# Editing a nanobody against a Rokubacteria luciferase-domain protein

The target was a luciferase domain-containing protein from unclassified Candidatus Rokubacteria, possibly just one domain of it. Its site combined strands and loops, rich in aromatic and charged side chains, with a nearby helix. All structures and binding effects described here were computed, and none was measured.

Target sequence: MAARLNEALGGWSGVRITPMFGRWGYFVGETLFACFPLKEKERDLWIRLSTDDQARALRGGRIRPHRRFARRGWVELDVEAPEDVSRALAWLRRAHALASRTARIDEHKEA

Starting nanobody: QVQLQESGGGLVQAGGSLTLSCAVSGLTSRNYAAGWFRQAPGKEREFVAAIDTFFGLTYYTDSVKGRFTISRDNAKNTVFLQMNSLKPEDTAVYYCAAVSFRRLGDTTAAETYNYWGQGTQVTVSS

A model of the two together, with the target as the first chain:
């Protein structure tokens, strides 16, 4: 499943994909917006969402609050099959948009 | 300028414990990764453990899992390595390293890290 996620996200504007801490990290600039385990037996995708998007995601029953960072907008979603990737991409696009806004703000402040 | 200063090394008997500290100063990035590498005589520098300053995610090389714990004190920009159940094969110079999230790559690769301390010696006797 990681290969499918990496292929899908690899074409998104400003996205950098790198292994970190036993996980694939998905970044725009300094902003980590998602990560997914390197190991095949692990399947929990972490996604950073806005407060509103997090609330919506949690109502669906398939997504759970992040075990430690729910208060920072993070959720967990298991990705075990291709259909899980398709569902995750909808939330990942919203996370990417949020991260891209943050990265533009940081770039502007440096200018 | 970024400075990393290690402390806490020394001589200890097998089965013993040490805590290493790394004070990080001058790094302006809000988020960074910090880690510990070690180098025994005649060997290449190897990854030991790493932590990030945002989540507190940790990662360990297999040979130290369950014995070593990396942690941090955000208020003082200090990273710690608690080393328990030490073995003679843990004998090495231990280096603290850091890199901003903007430049973060493979967490276990030494070339990922662009800031390094001078090292602190850990010697574990039989």
């Amino acid at each position: 499943m990681a290969a499918r996620l990496n292929e899908a996200l690899g074409g998104w504007s400003g996205v950098r994909i790198t292994p970190m801490f036993g996980r694939w990290g998905y970044f725009v600039g300094e902003t980590l917006f998602a990560c997914f385990p390197l190991k095949e037996k692990e399947r929990d995708l972490w996604i950073r969402l806005s407060t509103d998007d997090q609330a919506r995601a949690l109502r669906g029953g398939r997504i759970r609050p992040h075990r430690r960072f729910a208060r920072r907008g993070w959720v967990e979603l298991d990705v075990e099959a291709p259909e899980d990737v398709s569902r995750a991409l909808a939330w990942l696009r919203r996370a990417h948009a949020l991260a891209s806004r943050t990265a533009r703000i940081d770039e502007h402040k440096e200018a | 300028q970024v400075q990393l200063q290690e402390s806490g090394g020394g001589l200890v008997q097998a089965g013993g414990s040490l805590t290493l500290s790394c004070a990080v100063s001058g790094l302006t990035s809000r988020n960074y990764a910090a880690g510990w590498f070690r180098q025994a005589p005649g060997k290449e520098r190897e990854f030991v453990a790493a932590i990030d300053t945002f989540f507190g995610l940790t990662y360990y090389t297999d040979s130290v899992k369950g014995r070593f714990t990396i942690s941090r004190d955000n208020a003082k920009n200090t990273v710690f390595l608690q080393m328990n159940s030490l073995k003679p094969e843990d004998t090495a110079v231990y280096y603290c390293a850091a890199v901003s999230f903007r430049r973060l790559g493979d967490t276990t690769a030494a070339e990922t890290y662009n800031y390094w301390g001078q090292g602190t010696q850990v010697t574990v006797s039989s």

Residues are numbered sequentially along each chain, not by an antibody scheme. Edits always refer to the binder, whose three binding loops are CDR1, CDR2 and CDR3. Each round began from the best design so far and was compared with it.

## The polar rim and the CDR2 aromatics

Round 1 made Ser29Asp + Arg102Asp. Ser29 in CDR1 grazed target Glu30, while Arg102 in CDR3 had a backbone hydrogen bond to target Arg16 and a salt bridge to target Glu110. The variant was predicted to bind far worse and could not be placed reliably. Two new negative charges near target glutamates may have been repelled.

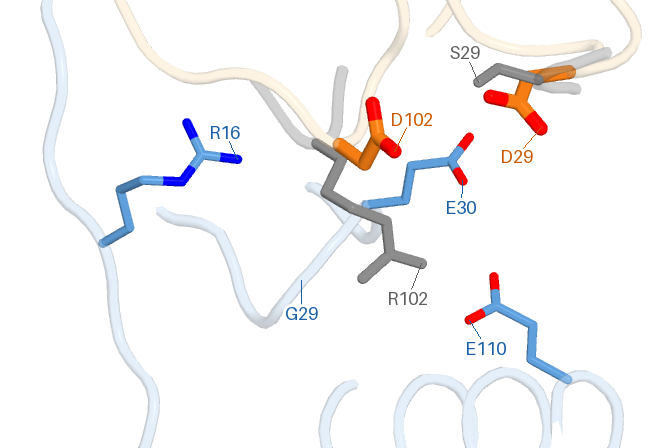
Arg102Asp and Ser29Asp laid onto the earlier pose near target Arg16, Glu30 and Glu110, with old side chains gray, new ones orange and target residues blue. These views use one predicted model apiece and draw its polar contacts as dashes; the text goes by what most predictions agree on, which may be fewer bonds.

Round 2 combined Phe54His + Gly105Asp + Asp106Pro. Phe54 in CDR2 lay against target Trp74 and made a backbone hydrogen bond to target Arg72; the two CDR3 residues only brushed target Thr18 and Pro19. The design ranked far worse, with an uncertain binding geometry. Replacing flexible glycine and adding rigid proline could have distorted CDR3, though the histidine might also have contributed.

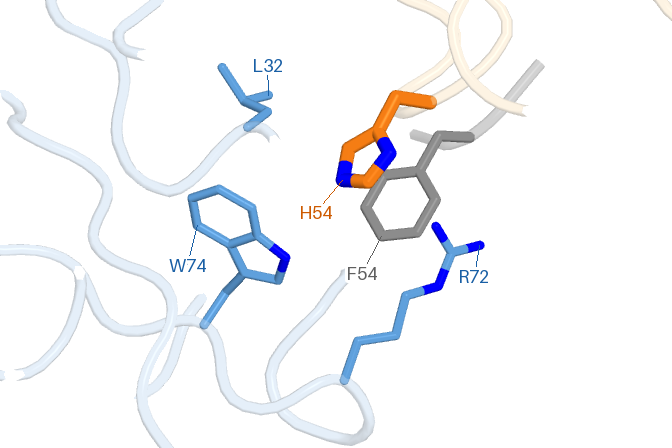
Phe54His with target Leu32, Arg72 and Trp74.

In round 3, Tyr59Phe + Arg102Thr altered a CDR2 ring resting on target Phe21 and Gly22, along with the salt-bridging arginine. Predicted binding was essentially unchanged, and the starting design stayed. Phe59 kept both contacts, Thr102 leaned on target Glu30, and binder Phe54 lost its backbone hydrogen bond. Neither the tyrosine hydroxyl nor the salt bridge appeared essential.

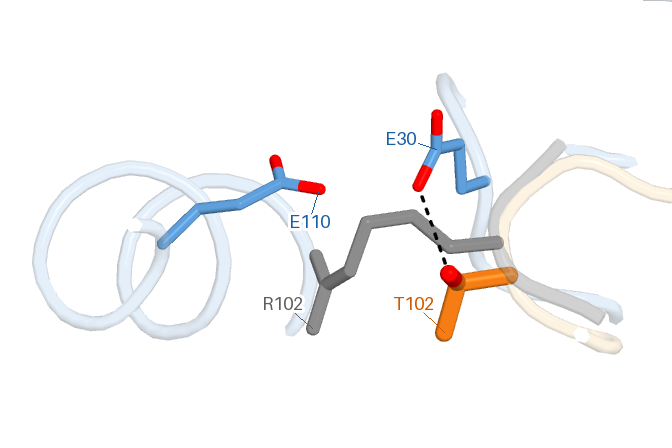
Arg102Thr near target Glu30 and Glu110, with the old binder laid onto the new pose.

## Around the target's Phe21

Round 4 tried Leu57Tyr + Gly105Glu. Leu57 in CDR2 sat against target Phe21 and Trp46, and Gly105 lay at the edge of the contact. The pair was predicted to destabilize the complex greatly, and no dependable model emerged. Tyrosine may have been too large for the leucine's space, or CDR3 may have needed its glycine.

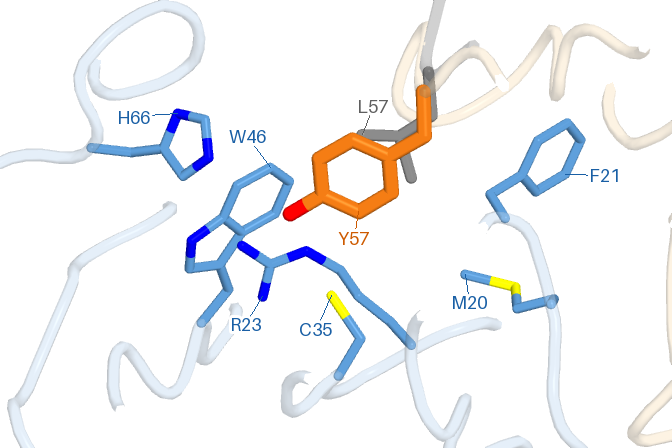
Leu57Tyr laid onto the earlier pose, among target Met20, Phe21 and Trp46.

Phe54Asp + Leu57Phe + Thr107Leu followed in round 5. Besides the two CDR2 residues touching target Trp74, Phe21 and Trp46, it changed a CDR3 threonine that contacted target Phe21 and hydrogen-bonded to its backbone. This variant ranked worse, and its placement was unclear. Aspartate removed an aromatic surface, phenylalanine added bulk and leucine lacked a hydroxyl, so any of them could have been responsible.

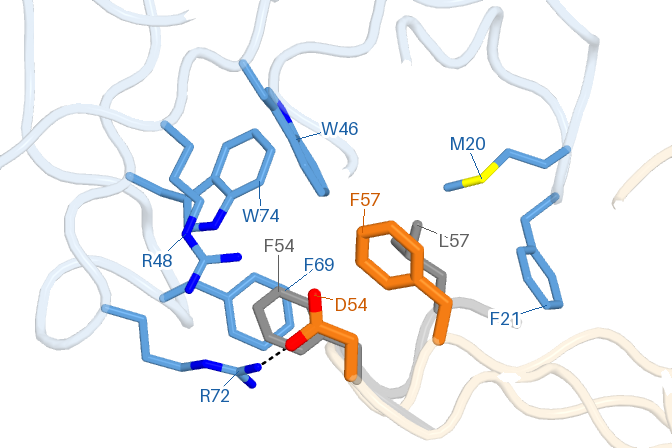
Leu57Phe and Phe54Asp with target Phe21, Trp46, Arg72 and Trp74.

Round 6 introduced Ala33Tyr + Phe55Trp + Tyr59Lys. Ala33 in CDR1 and Tyr59 both touched target Phe21, while Phe55 in CDR2 met target Leu32, Phe69 and Trp74. Predicted binding fell sharply, leaving no trustworthy pose. Two enlarged side chains and a new charge were probably hard to fit against this nonpolar surface.

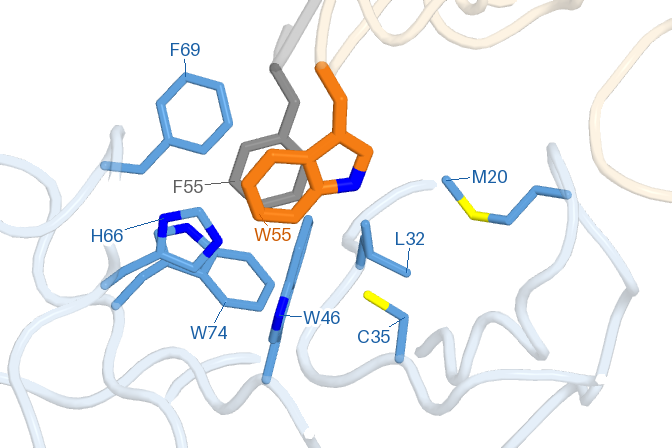
Phe55Trp among target Leu32, Trp46, Phe69 and Trp74.

Round 7 paired Ala33Leu + Asp106Glu, lengthening the alanine beside target Phe21 and the aspartate that skimmed target Thr18 and Pro19. It ranked far worse and gave no reliable arrangement. Since the acidic swap was conservative, crowding at position 33 seemed the likelier cause, consistent with the tyrosine variant.

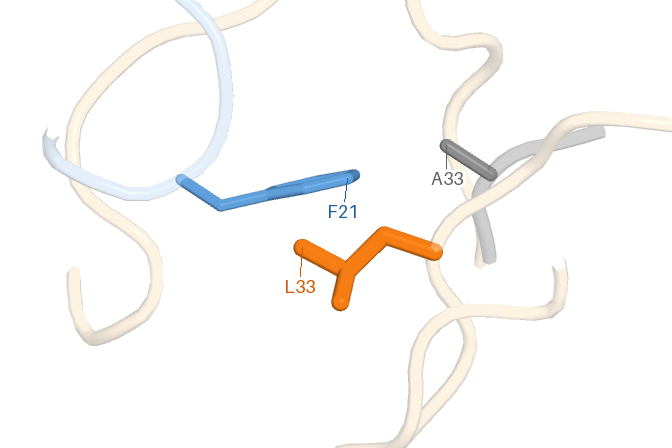
Ala33Leu beside target Phe21.

Round 8 made Leu104Ile + Thr107Leu in CDR3. Leu104 rested on target Met20 with a backbone hydrogen bond to target Arg16, and Thr107 bonded to the backbone of target Phe21. The edits were predicted to destabilize the complex severely, and the new contacts could not be established. Leucine could not supply threonine's side-chain hydrogen bond, and isoleucine's branch near the backbone may have fitted poorly.

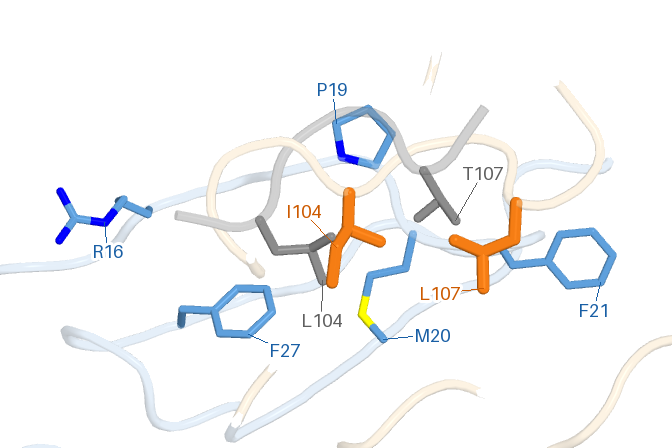
Leu104Ile and Thr107Leu with target Arg16, Met20 and Phe21.

## The patches at the target's Phe69 and Phe27

In round 9, Phe55Leu + Phe101Val shrank two rings. Phe55 had touched target Leu32, Phe69 and Trp74; Phe101 in CDR3 had touched target Phe27 and Glu30, with a backbone hydrogen bond to target Arg16. The variant was predicted to bind better and became the best design so far.

Val101 preserved those contacts. Leu55 kept target Phe69 and Trp74 and gained a backbone hydrogen bond to target Arg72. Binder Phe54 traded target Trp74 for Met20, Phe27 and Leu32, while binder Arg102 lost its backbone bond. Less bulk may have let CDR2 settle more comfortably, although neither edit was tested alone.

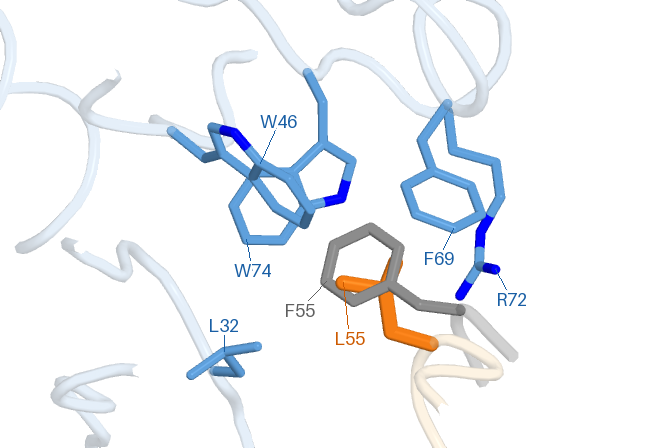
Phe55Leu with target Leu32, Phe69, Arg72 and Trp74.

Round 10 applied Ser29Ile + Leu55Phe. Ser29 by then hydrogen-bonded to target Glu30, and Leu55 held the contacts just described. The result ranked far worse. Ile29 had no lasting target contact, Phe55 spread across target Leu32, Cys35, Trp46, Phe69 and Trp74 without the backbone bond, and binder Tyr59 left target Gly22. Touching more residues evidently did not ensure a better fit, and the lost hydrogen bonds may have mattered more.

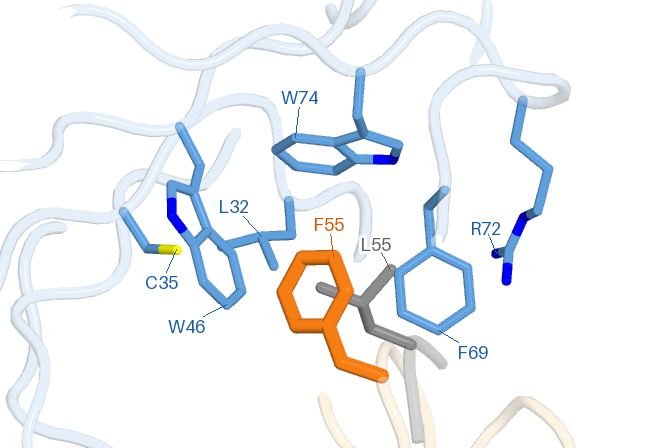
Leu55Phe among target Leu32, Cys35, Trp46, Phe69 and Trp74.

Round 11 brought Val101Phe + Ala109Lys. Val101 lay against target Phe27 and Glu30, whereas Ala109 in CDR3 had no regular partner. The pair was predicted to stabilize the complex and was carried forward.

Phe101 kept the valine's partners, and Lys109 found none. Elsewhere, binder Arg102 regained its backbone bond to target Arg16 and binder Asp106 met target Pro19, while binder Phe54 left target Met20 and Phe27 and binder Leu55 lost its backbone bond. The ring may have seated CDR3 better, but an indirect effect of lysine remained possible. Its return also suggested that Leu55 had been the useful edit in round 9.

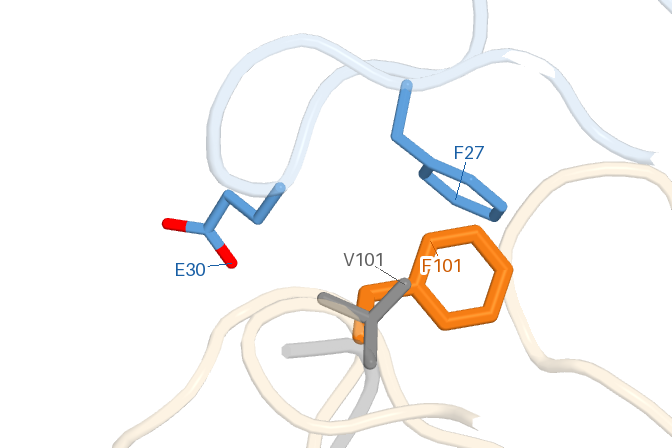
Val101Phe beside target Phe27 and Glu30.

## CDR3 along the target's Arg16

Round 12 tested Tyr59Phe + Arg102Trp + Leu104Ser. Tyr59 touched target Phe21 and Gly22, Arg102 now formed its salt bridge with target Glu30, and Leu104 covered target Met20. The design was predicted to bind much worse, with no convincing placement. Because Phe59 had been tolerated earlier, the bulky tryptophan or the loss of leucine's nonpolar contact was more suspect.

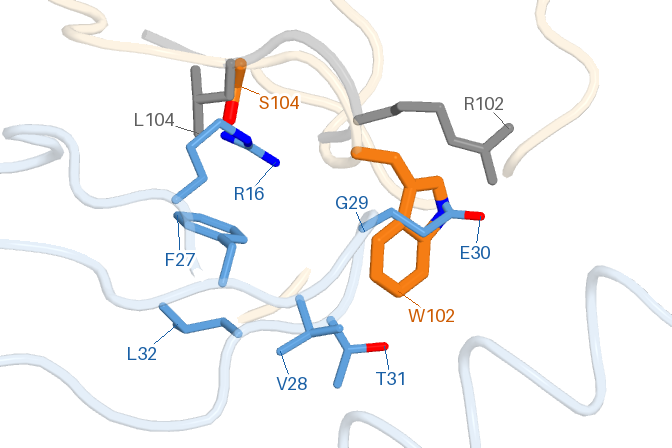
Arg102Trp and Leu104Ser laid onto the earlier pose near target Arg16, Phe27 and Glu30.

Ala50Trp + Phe101Leu, in round 13, changed a CDR2 alanine against target Phe21 and the ring against target Phe27 and Glu30. The ranking was far worse and the pose unresolved. Position 101 had already accommodated valine, so tryptophan crowding target Phe21 was the more plausible explanation.

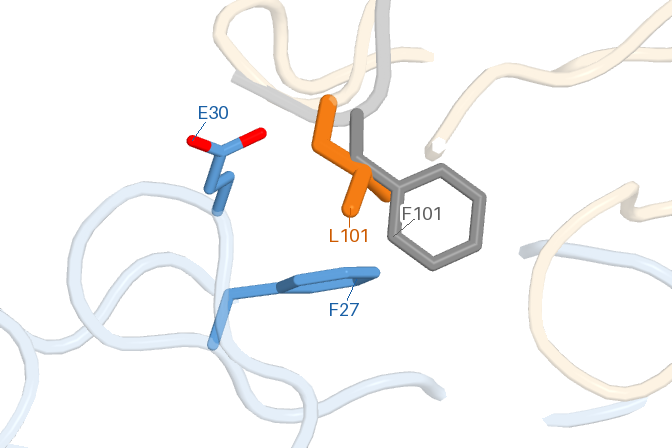
Phe101Leu laid onto the earlier pose beside target Phe27 and Glu30.

Round 14 made Phe101Lys + Arg102Tyr, replacing neighbors that both had backbone hydrogen bonds to target Arg16 and both contacted target Glu30. A large destabilization was predicted, without a dependable structure. Lysine may have suited the surface of target Phe27 poorly, and tyrosine, like tryptophan, may have been too bulky at position 102.

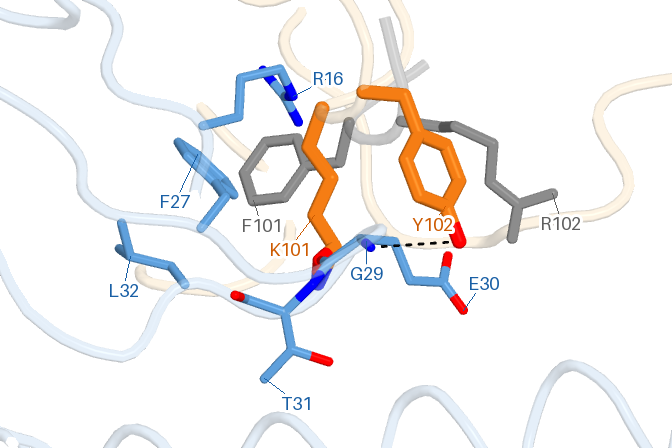
Arg102Tyr and Phe101Lys with target Arg16, Phe27 and Glu30.

## CDR1 and the tip of CDR2

Round 15 combined Arg30His + Gly105Glu. Arg30 in CDR1 had initially formed a salt bridge with target Asp106 but now only grazed target Glu30; Gly105 skirted target Thr18 and Pro19. The variant ranked far worse and could not be positioned with confidence. Such light contacts did not explain the drop, though every variant lacking Gly105 had fared badly, hinting at a role in loop shape.

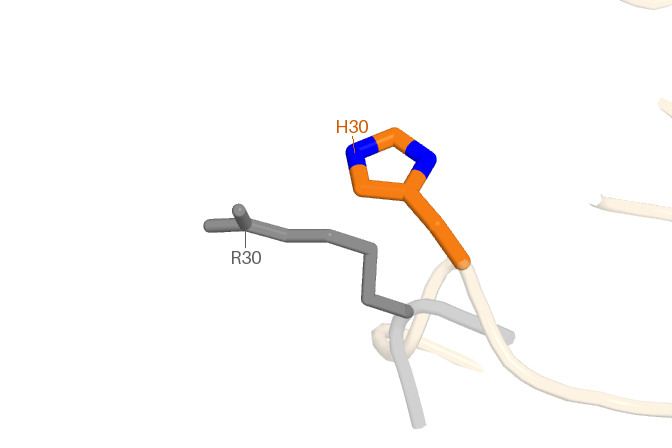
Arg30His laid onto the earlier pose, with no target residue close enough to draw.

Round 16 tried Phe54Tyr + Gly56Asp in CDR2. Phe54 touched target Leu32, Arg72 and Trp74 and retained its backbone bond to that arginine, while Gly56 had no consistent partner. The ranking hardly moved, so the edits were not kept. Tyr54 added a hydrogen bond to target Trp74, Asp56 brushed target Arg68, and binder Ser29 lost its bond to target Glu30. Gains and losses may have cancelled.

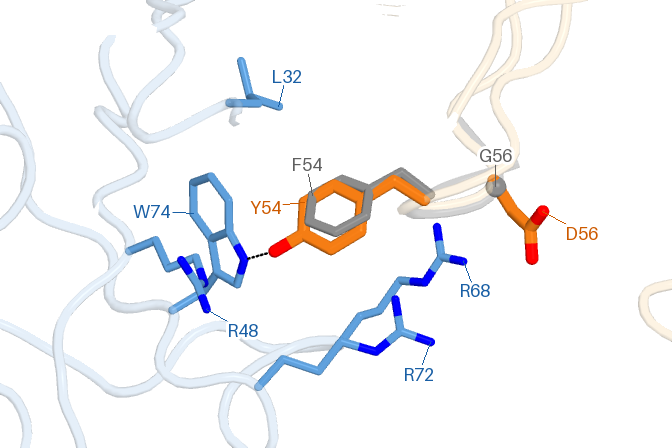
Phe54Tyr and Gly56Asp with target Arg48, Arg68, Arg72 and Trp74.

Round 17 made Asn31His + Phe54Tyr + Tyr59Met. Asn31 in CDR1 lightly touched target Glu30, Phe54 sat by target Leu32, Arg72 and Trp74, and Tyr59 lay on target Phe21 and Gly22. This design was predicted to bind better, and all three edits were kept.

Tyr54 hydrogen-bonded to both target Arg48 and Trp74, keeping its ring contact with the tryptophan and its backbone bond to target Arg72. Met59 retained target Phe21, and His31 stayed peripheral. Binder Ser29 again lost its hydrogen bond, and the binder's framework Arg72 came close to the target's like-charged Arg72. The added hydroxyl plausibly helped, but round 16 cautioned against crediting tyrosine alone.

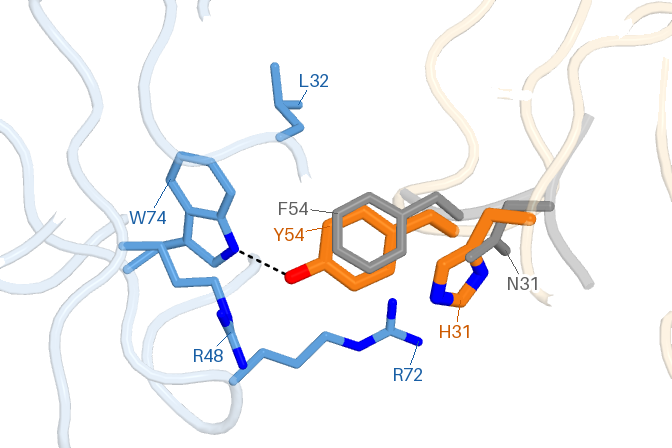
Phe54Tyr and Asn31His with target Leu32, Arg48, Arg72 and Trp74.

## What the target asked of a binder

The round 17 design was the best overall. It carried Asn31His + Phe54Tyr + Phe55Leu + Tyr59Met + Ala109Lys, ranked far better than the start and had a confidently modelled interface.

Final nanobody: QVQLQESGGGLVQAGGSLTLSCAVSGLTSRHYAAGWFRQAPGKEREFVAAIDTYLGLTMYTDSVKGRFTISRDNAKNTVFLQMNSLKPEDTAVYYCAAVSFRRLGDTTKAETYNYWGQGTQVTVSS

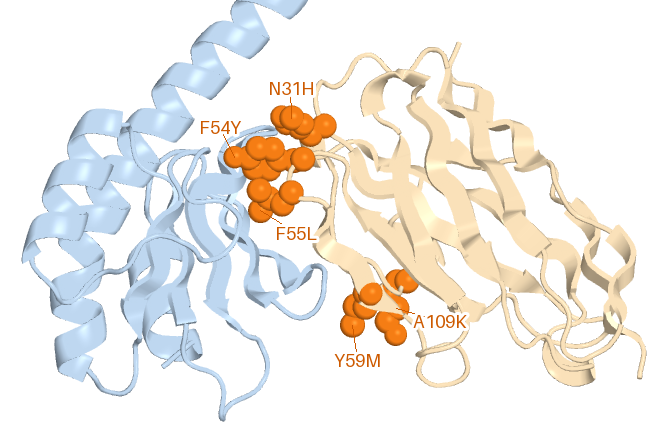
The final complex, with the target pale blue, the binder pale orange and side chains that differ from the start as orange spheres.

The predictions favored a close enclosure of target Phe21 by binder Ala33, Ala50, Asp52, Leu57, Met59 and Thr107. They favored small side chains at 33 and 50, leucine at 57, a sizeable uncharged residue at 59, and threonine at 107 to bond to the target backbone. Around target Trp74, the preferred combination was tyrosine at 54, offering a ring and a hydroxyl, with leucine at 55.

In CDR3, the predictions favored backbone hydrogen bonds from positions 101, 102 and 104 to target Arg16, with phenylalanine at 101 against target Phe27 and leucine at 104 against target Met20. Arginine at 102 could reach a target glutamate, though threonine was tolerated.

Poorly ranked designs enlarged positions 33, 50, 55 or 57, put an acid or a ring at 102, or replaced Gly105 or Thr107. Because edits always came in groups, these are changes the predictions suggest avoiding, with the share of each left uncertain.